# A minibinder against an actinomycete alpha/beta hydrolase

The target was an alpha/beta hydrolase family protein from Actinomycetes.

Target sequence: MLVHGGGHGAWAFERLTPLLVQEGHYVVARDLPGHGLRARVPRSYTTRPLHAQEFAHEPSPIAHLRLADYRDQVIATVRRLAERMPDREIVLLGHSMAGLILNEVGEAVPELIGRLVYLSAWMTGDGTAFTDYMSEPEFATGLIPSILLADPAVAGALRMDFRSNDPGYRAGVKAAFAADVEDDEWDAIANLLSPDTPAGPLAERVTVTADRWGRIPRTYICCTNDQALPLPAQHRFVKEADHHTPGNPTDVRELPTSHSPFASAPDQLAEALLQL

Starting binder: SRAARGSIVFSLAYRLAKKLRRRRERGQGEDNPEILARFLRLARRFRDEGDEEAKERIERLIDRL

Here is the predicted structure of the unmutated complex.
Amino acid sequence: MLVHGGGHGAWAFERLTPLLVQEGHYVVARDLPGHGLRARVPRSYTTRPLHAQEFAHEPSPIAHLRLADYRDQVIATVRRLAERMPDREIVLLGHSMAGLILNEVGEAVPELIGRLVYLSAWMTGDGTAFTDYMSEPEFATGLIPSILLADPAVAGALRMDFRSNDPGYRAGVKAAFAADVEDDEWDAIANLLSPDTPAGPLAERVTVTADRWGRIPRTYICCTNDQALPLPAQHRFVKEADHHTPGNPTDVRELPTSHSPFASAPDQLAEALLQL
Amino acid sequence: SRAARGSIVFSLAYRLAKKLRRRRERGQGEDNPEILARFLRLARRFRDEGDEEAKERIERLIDRL
Repeated sequence: MLVHGGGHGAWAFERLTPLLVQEGHYVVARDLPGHGLRARVPRSYTTRPLHAQEFAHEPSPIAHLRLADYRDQVIATVRRLAERMPDREIVLLGHSMAGLILNEVGEAVPELIGRLVYLSAWMTGDGTAFTDYMSEPEFATGLIPSILLADPAVAGALRMDFRSNDPGYRAGVKAAFAADVEDDEWDAIANLLSPDTPAGPLAERVTVTADRWGRIPRTYICCTNDQALPLPAQHRFVKEADHHTPGNPTDVRELPTSHSPFASAPDQLAEALLQL
Repeated sequence: SRAARGSIVFSLAYRLAKKLRRRRERGQGEDNPEILARFLRLARRFRDEGDEEAKERIERLIDRL
């Protein structure tokens, strides 16, 4: 099962899915609440030219979404897969923010998960919120704060303008998420992205215990040129997880990509996954 | 709570990033790394210890930019 990050949707895995299916894997990717076909966008996002003050202050239509809403959907899908294919191992992959979902799902139903795969994802420590990391040195070079167009406390979301015609803003967003993607392809991806990611899940504490989450084999795929989640931050997540579960160290893999190898290097990502 | 202070730090980081971007655009960004380092030190004191004075110092730092 493939779980997309903030602002994305199941469409993110369009290139990866057939590469895995042709090798005999059953692949499921679904839109998270408030994303893809389930997106709800602020009214100001659809107004052009963009009214910057309205966009900065409009409450997000998805501000109510919590980590449990995402966790419960993924658990329901995993249970259905386990029932349909009881003789198959379930691999659960999460990109970016979806690391929080993988943490919660692995803790809730460890017996259903054969492997967790963190693709430059937020593999946060036991009892931590992602917002606990925001002041740490390993995260300081990350570009996400510089491309937000609303205060998360005001909007209830991380808010960006993926439809901006401002060349400087467009370049900043591309640098953060997809530096190694061709410009015409990035234009297509940006057209599919939604502006709001709910802020609530970032402030929620996760629980990951050694005897539940900690017994699941895990892989961390580092994106070495990532400017949204810097490589030192990725290394810190791995180091903390390995200290928490010294008898079950993380399997670490590397891709020489931006934050978005599913777009820039789908064949390399598929090859890494097929070796698991 | 520490998580609530972490969310406040995230909002302050947003405000700082906006100011630092404008400084670079005006050709005044050469000391942005030093400003960021001060922010990070104060932000950890506020987040970890509840040091409200550290938060106020961050706010003044941002307002002067």

All structures and outcomes here were computed, not measured by experiment.

## Helix 2 and the target surface around S135

The first variant was L40→D + R44→K, in the binder's second helix, where L40 lay against target S135 and A140, and R44 against S135. The predicted verdict was strongly destabilizing for binding. No reliable pose emerged, perhaps because a carboxylate is costly to bury in place of leucine, so the starting design remained the template.

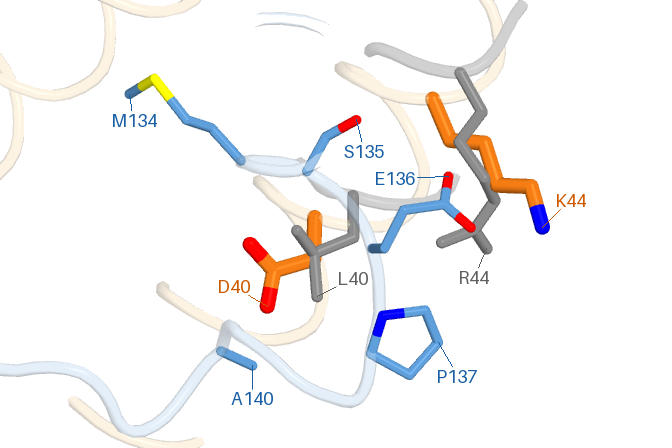
L40→D + R44→K near target S135, E136 and A140, with old side chains gray, new ones orange and target residues blue. Throughout, dashed lines are the polar contacts of just the one model drawn; the text goes by what most predictions agree on, which may be fewer bonds.

L40→D + R41→A paired the same leucine change with one at an arginine that had no steady target contact. Predicted recognition was much poorer. Again the binder could not be placed reliably, casting suspicion on the shared aspartate.

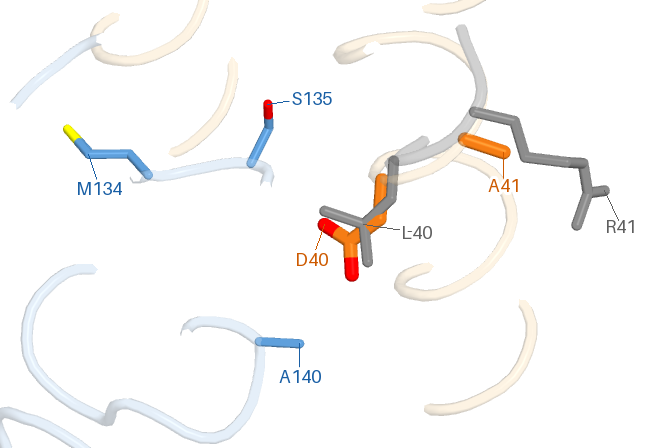
L40→D + R41→A near target M134, S135 and A140.

S7→D + A17→V + L40→E reached into helix 1, where S7 grazed target T131 and A203, and A17 sat against P145 and S146. The modelled interaction was severely undermined. With no dependable pose, another acid at 40 was a plausible cause, but so were the added charge at 7 and bulk at 17.

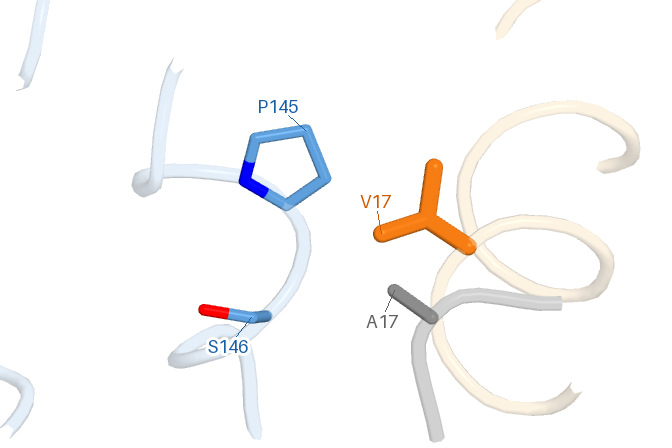
A17→V beside target P145 and S146.

Next came S7→T + R44→N + R47→K. While S7 grazed the target and R44 rested on its S135, R47 hydrogen-bonded to S135 and the D132 backbone and formed a salt bridge with E136. We estimated that binding was essentially unchanged, and the template stayed. T7 remained peripheral. K47 kept the D132 and E136 interactions but lost the bond to S135, for which new bonds from N44 to that serine may have compensated.

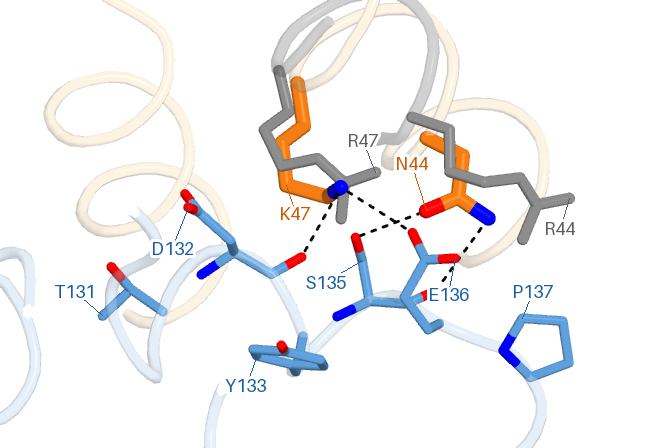
R47→K + R44→N near target D132, S135 and E136.

## Along the face of helix 1

R2→Y + A17→W + R21→M replaced the alanine against target P145 and S146, plus two arginines that brushed D132 (R2) and S146 and Y169 (R21). The prediction was a large destabilization of binding. No credible pose was found; tryptophan may not fit where alanine sat so close, though the lost charges could also matter.

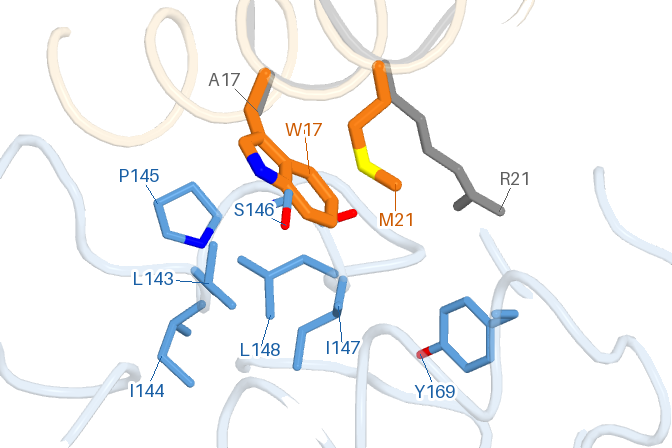
A17→W + R21→M laid onto the template's pose, near target P145, S146 and Y169.

In A13→M + R44→K, the alanine had only skimmed target P145, and the arginine had leaned on S135. Predicted recognition was much better, and this variant became the template. M13 reached across to target M134 and S135, probably filling space that alanine left empty, while K44 formed a salt bridge with E136. Binder R2 also came near the like-charged target R205. Neither change was tested alone, but this result suggested that lysine had not been the first variant's problem.

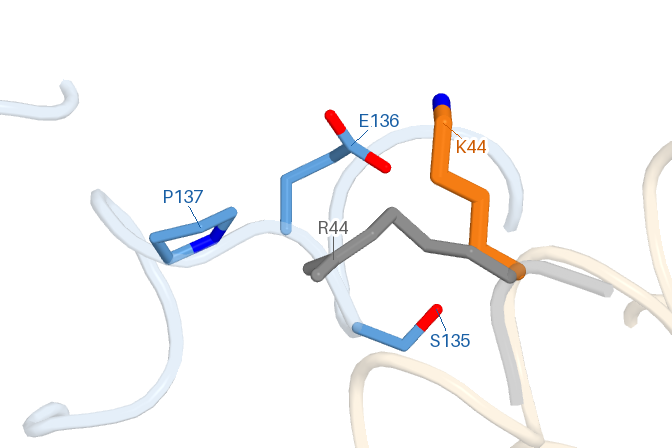
R44→K beside target S135, E136 and P137.

R2→S + V9→P + L36→P removed that arginine near target R205, along with light contacts from V9 to S135 and from L36 to A140. The computed interaction was badly weakened. No trustworthy pose remained. Proline lacks the backbone NH that a helix needs, so placing one in each contacting helix probably outweighed any relief of repulsion.

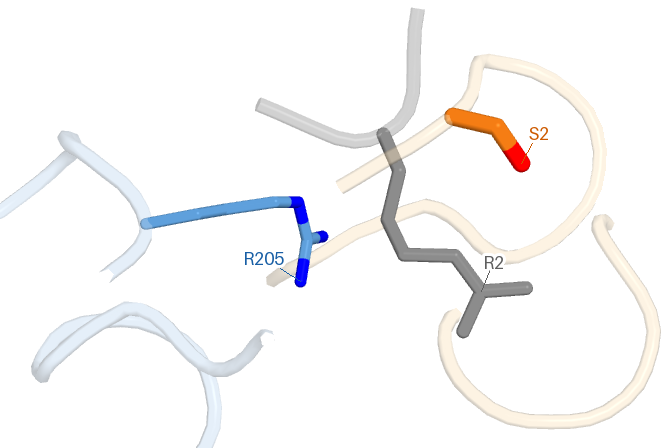
R2→S beside target R205.

F10→M + R15→K + D63→A changed a phenylalanine nestled among target M134, L148, P152, L158 and L202, and two residues without steady contacts, the latter in helix 3. We estimated that binding improved, and all three changes entered the template. M10 touched only M134 and P152, K15 grazed D151, and A63 stayed clear. Binder R2 gained a salt bridge to target D132, while A17 lost S146. A flexible methionine may have let the helix settle better, but the contacts did not clearly explain the gain.

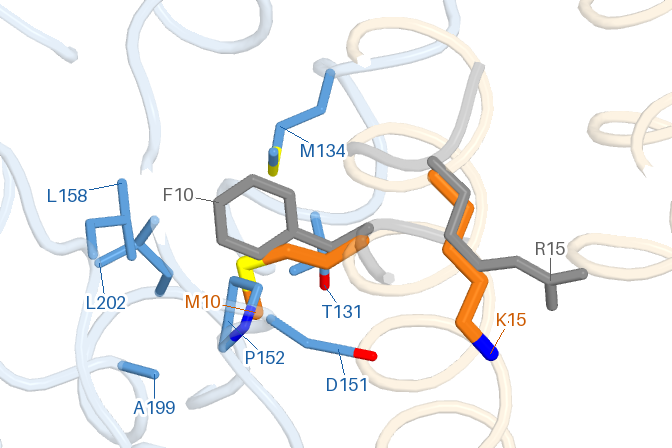
F10→M + R15→K near target M134, D151, P152, L158 and L202.

## The L148–P152 stretch and its neighbours

I8→E + Y14→T + L40→D changed an isoleucine with no steady contact, a tyrosine spread along target L148 through P152, and the leucine on S135 and A140. The predicted effect on binding was strongly destabilizing. E8 stayed clear, T14 retained only L148, and D40 hydrogen-bonded to S135 but left A140. Binder M13 shifted toward target A140 and P145, and R47 lost its bond to the D132 backbone. Threonine was probably too small to cover the ring's footprint.

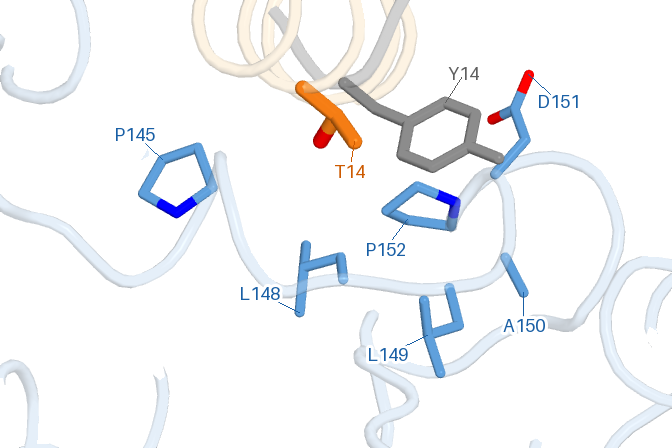
Y14→T beside target L148 through P152.

G6→Y + M10→L altered a glycine just touching target T131 and the methionine on M134 and P152. Modelled recognition was far poorer. The binder had no reliable placement. Since position 10 had accommodated both phenylalanine and methionine, crowding by a ring at 6 seemed likelier, though leucine's branching could not be excluded.

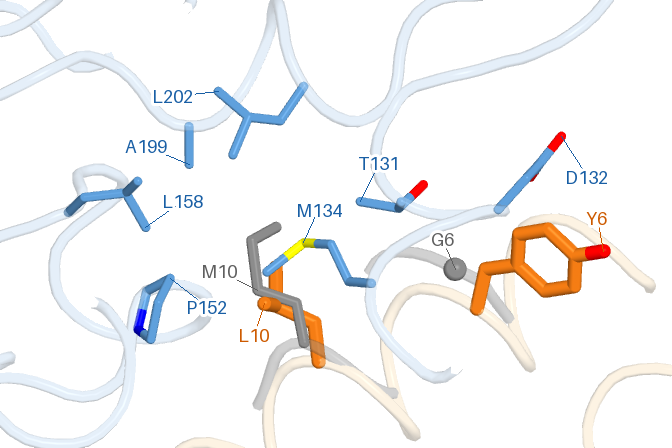
M10→L + G6→Y near target T131, M134 and P152.

I8→E + L12→F + L40→D combined two positions lacking steady contacts with the leucine on target S135 and A140. The predicted interaction was undermined. E8 and F12 stayed off the target, and D40 touched S135 alone, again pointing to the value of leucine's nonpolar reach. The setback was milder than when the same two acids accompanied Y14→T, consistent with an important role for the tyrosine.

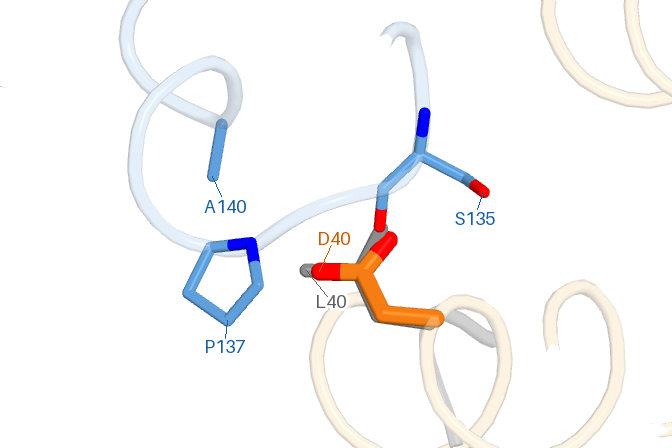
L40→D near target S135, P137 and A140.

## The acidic patch at D132 and E136

K44→R + R47→V changed both residues paired with target E136; R47 also bonded to S135 and the D132 backbone. We estimated that binding diminished. R44 rested on S135 and E136 without a salt bridge, and V47 scarcely reached S135. Binder D48 now lay near E136, so repulsion probably compounded the loss of both ion pairs.

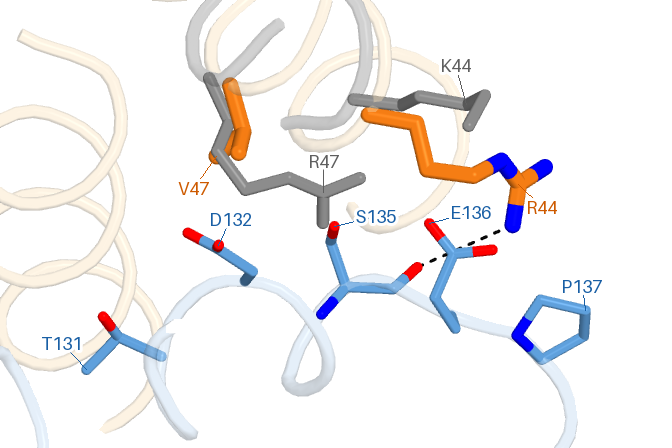
R47→V + K44→R near target D132, S135 and E136.

## The loop from S146 to D151

Y14→W + K15→R replaced the tyrosine along target L148–P152 and the lysine grazing D151. The computed verdict was destabilizing for binding. W14 hydrogen-bonded to the L148 backbone but lost L149, and R15 had no steady contact. Although binder M10 picked up target L202 and A17 regained S146, the larger ring may have fitted the loop less well.

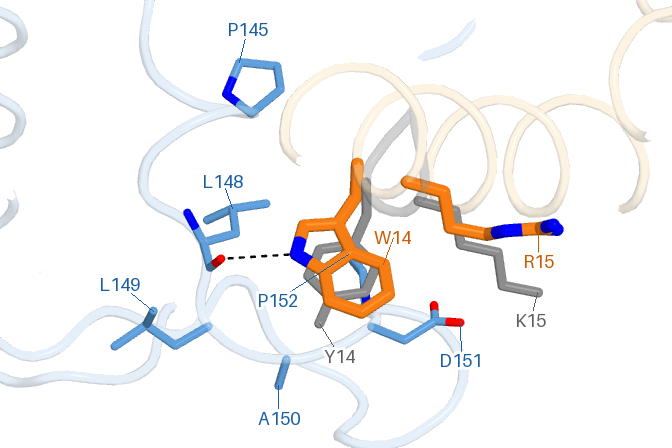
Y14→W + K15→R beside target L148 through P152.

Y14→W + R21→L combined the same ring change with replacement of an arginine that, in this template, hydrogen-bonded to the target S146 backbone. Predicted recognition was much poorer. W14 made the same contacts as before, but L21 had no steady partner, and binder K44 lost its bridge to target E136. The steeper fall suggested that R21's bond mattered.

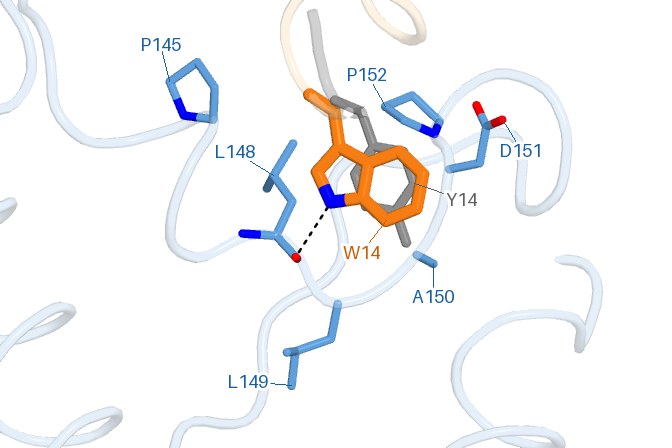
Y14→W beside target L148 through P152.

## The surface from T131 to S135

G6→Q + A43→I enlarged two small residues that brushed target T131 and S135, respectively. The modelled interaction was weakened. Q6 hydrogen-bonded to T131 and D132, and I43 pressed on S135, but binder M10 traded target P152 for L202, and K44 lost its salt bridge. The extra bulk may have nudged the helices out of position.

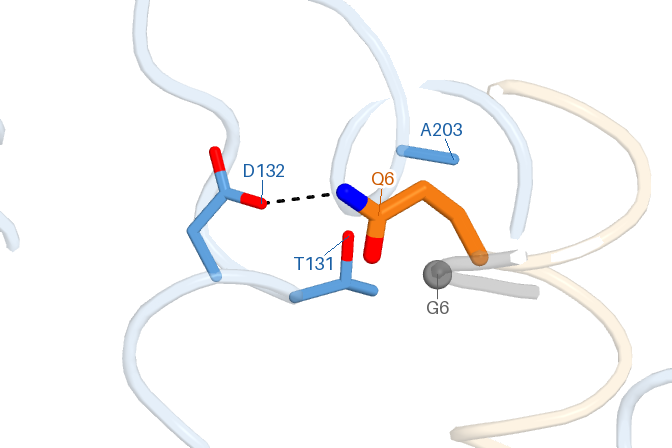
G6→Q near target T131, D132 and A203.

M13→E + L36→I changed the methionine on target M134 and S135 and a leucine skimming A140. We estimated that binding fell sharply. No convincing pose was obtained. The isoleucine was conservative, so the likelier cause was a carboxylate against nonpolar M134, near an already acidic patch.

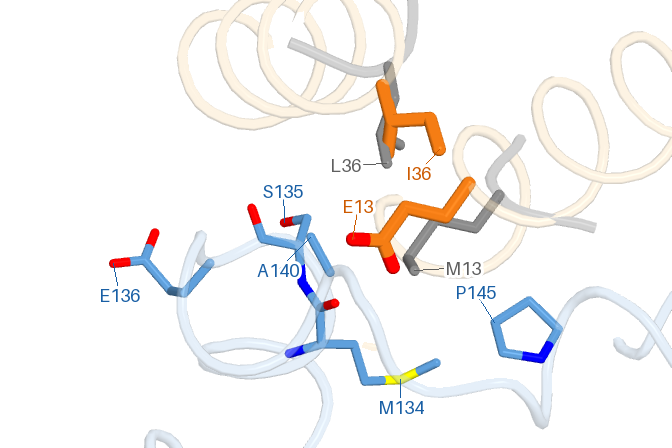
M13→E + L36→I laid onto the template's pose, near target M134, S135 and A140.

## What this target wants

The best design carried F10→M + A13→M + R15→K + R44→K + D63→A. It had a confidently modelled interface and was predicted to bind far better than the start.

Final binder: SRAARGSIVMSLMYKLAKKLRRRRERGQGEDNPEILARFLRLAKRFRDEGDEEAKERIERLIARL

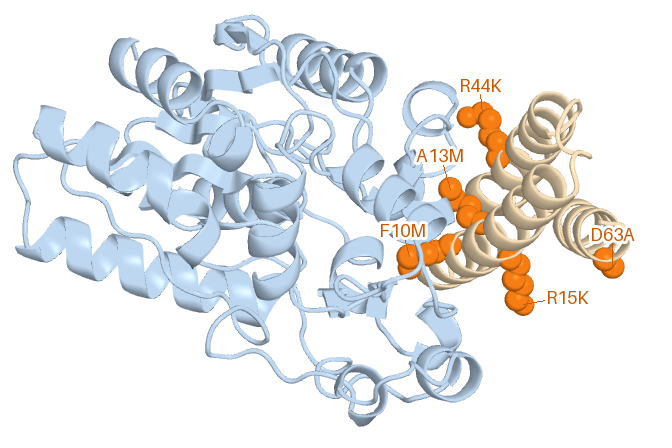
The final complex, with the target pale blue, the binder pale orange and side chains that differ from the start as orange spheres.

The predictions favored nonpolar side chains in the middle of the interface: methionines at binder positions 10 and 13 around target M134, tyrosine at 14 along L148–P152, a small alanine at 17 against P145, and leucine at 40 on S135 and A140.

Around these, they favored basic residues. Binder K44 and R47 paired with target E136, R2 paired with D132, and R21 bonded to the S146 backbone. Lysine at 47 was tolerated alongside asparagine at 44. Binder S11 kept its hydrogen bond to target D151, though it was never varied.

The predictions disfavored variants with acids at 13 or 40, helical prolines, larger residues at 6, 17 or 43, threonine or tryptophan at 14, or uncharged residues at 21 or 47. Because changes always came in groups, these preferences remain inferences. New contacts alone were no guarantee of a predicted gain, particularly when existing packing or the salt bridges to target E136 were lost.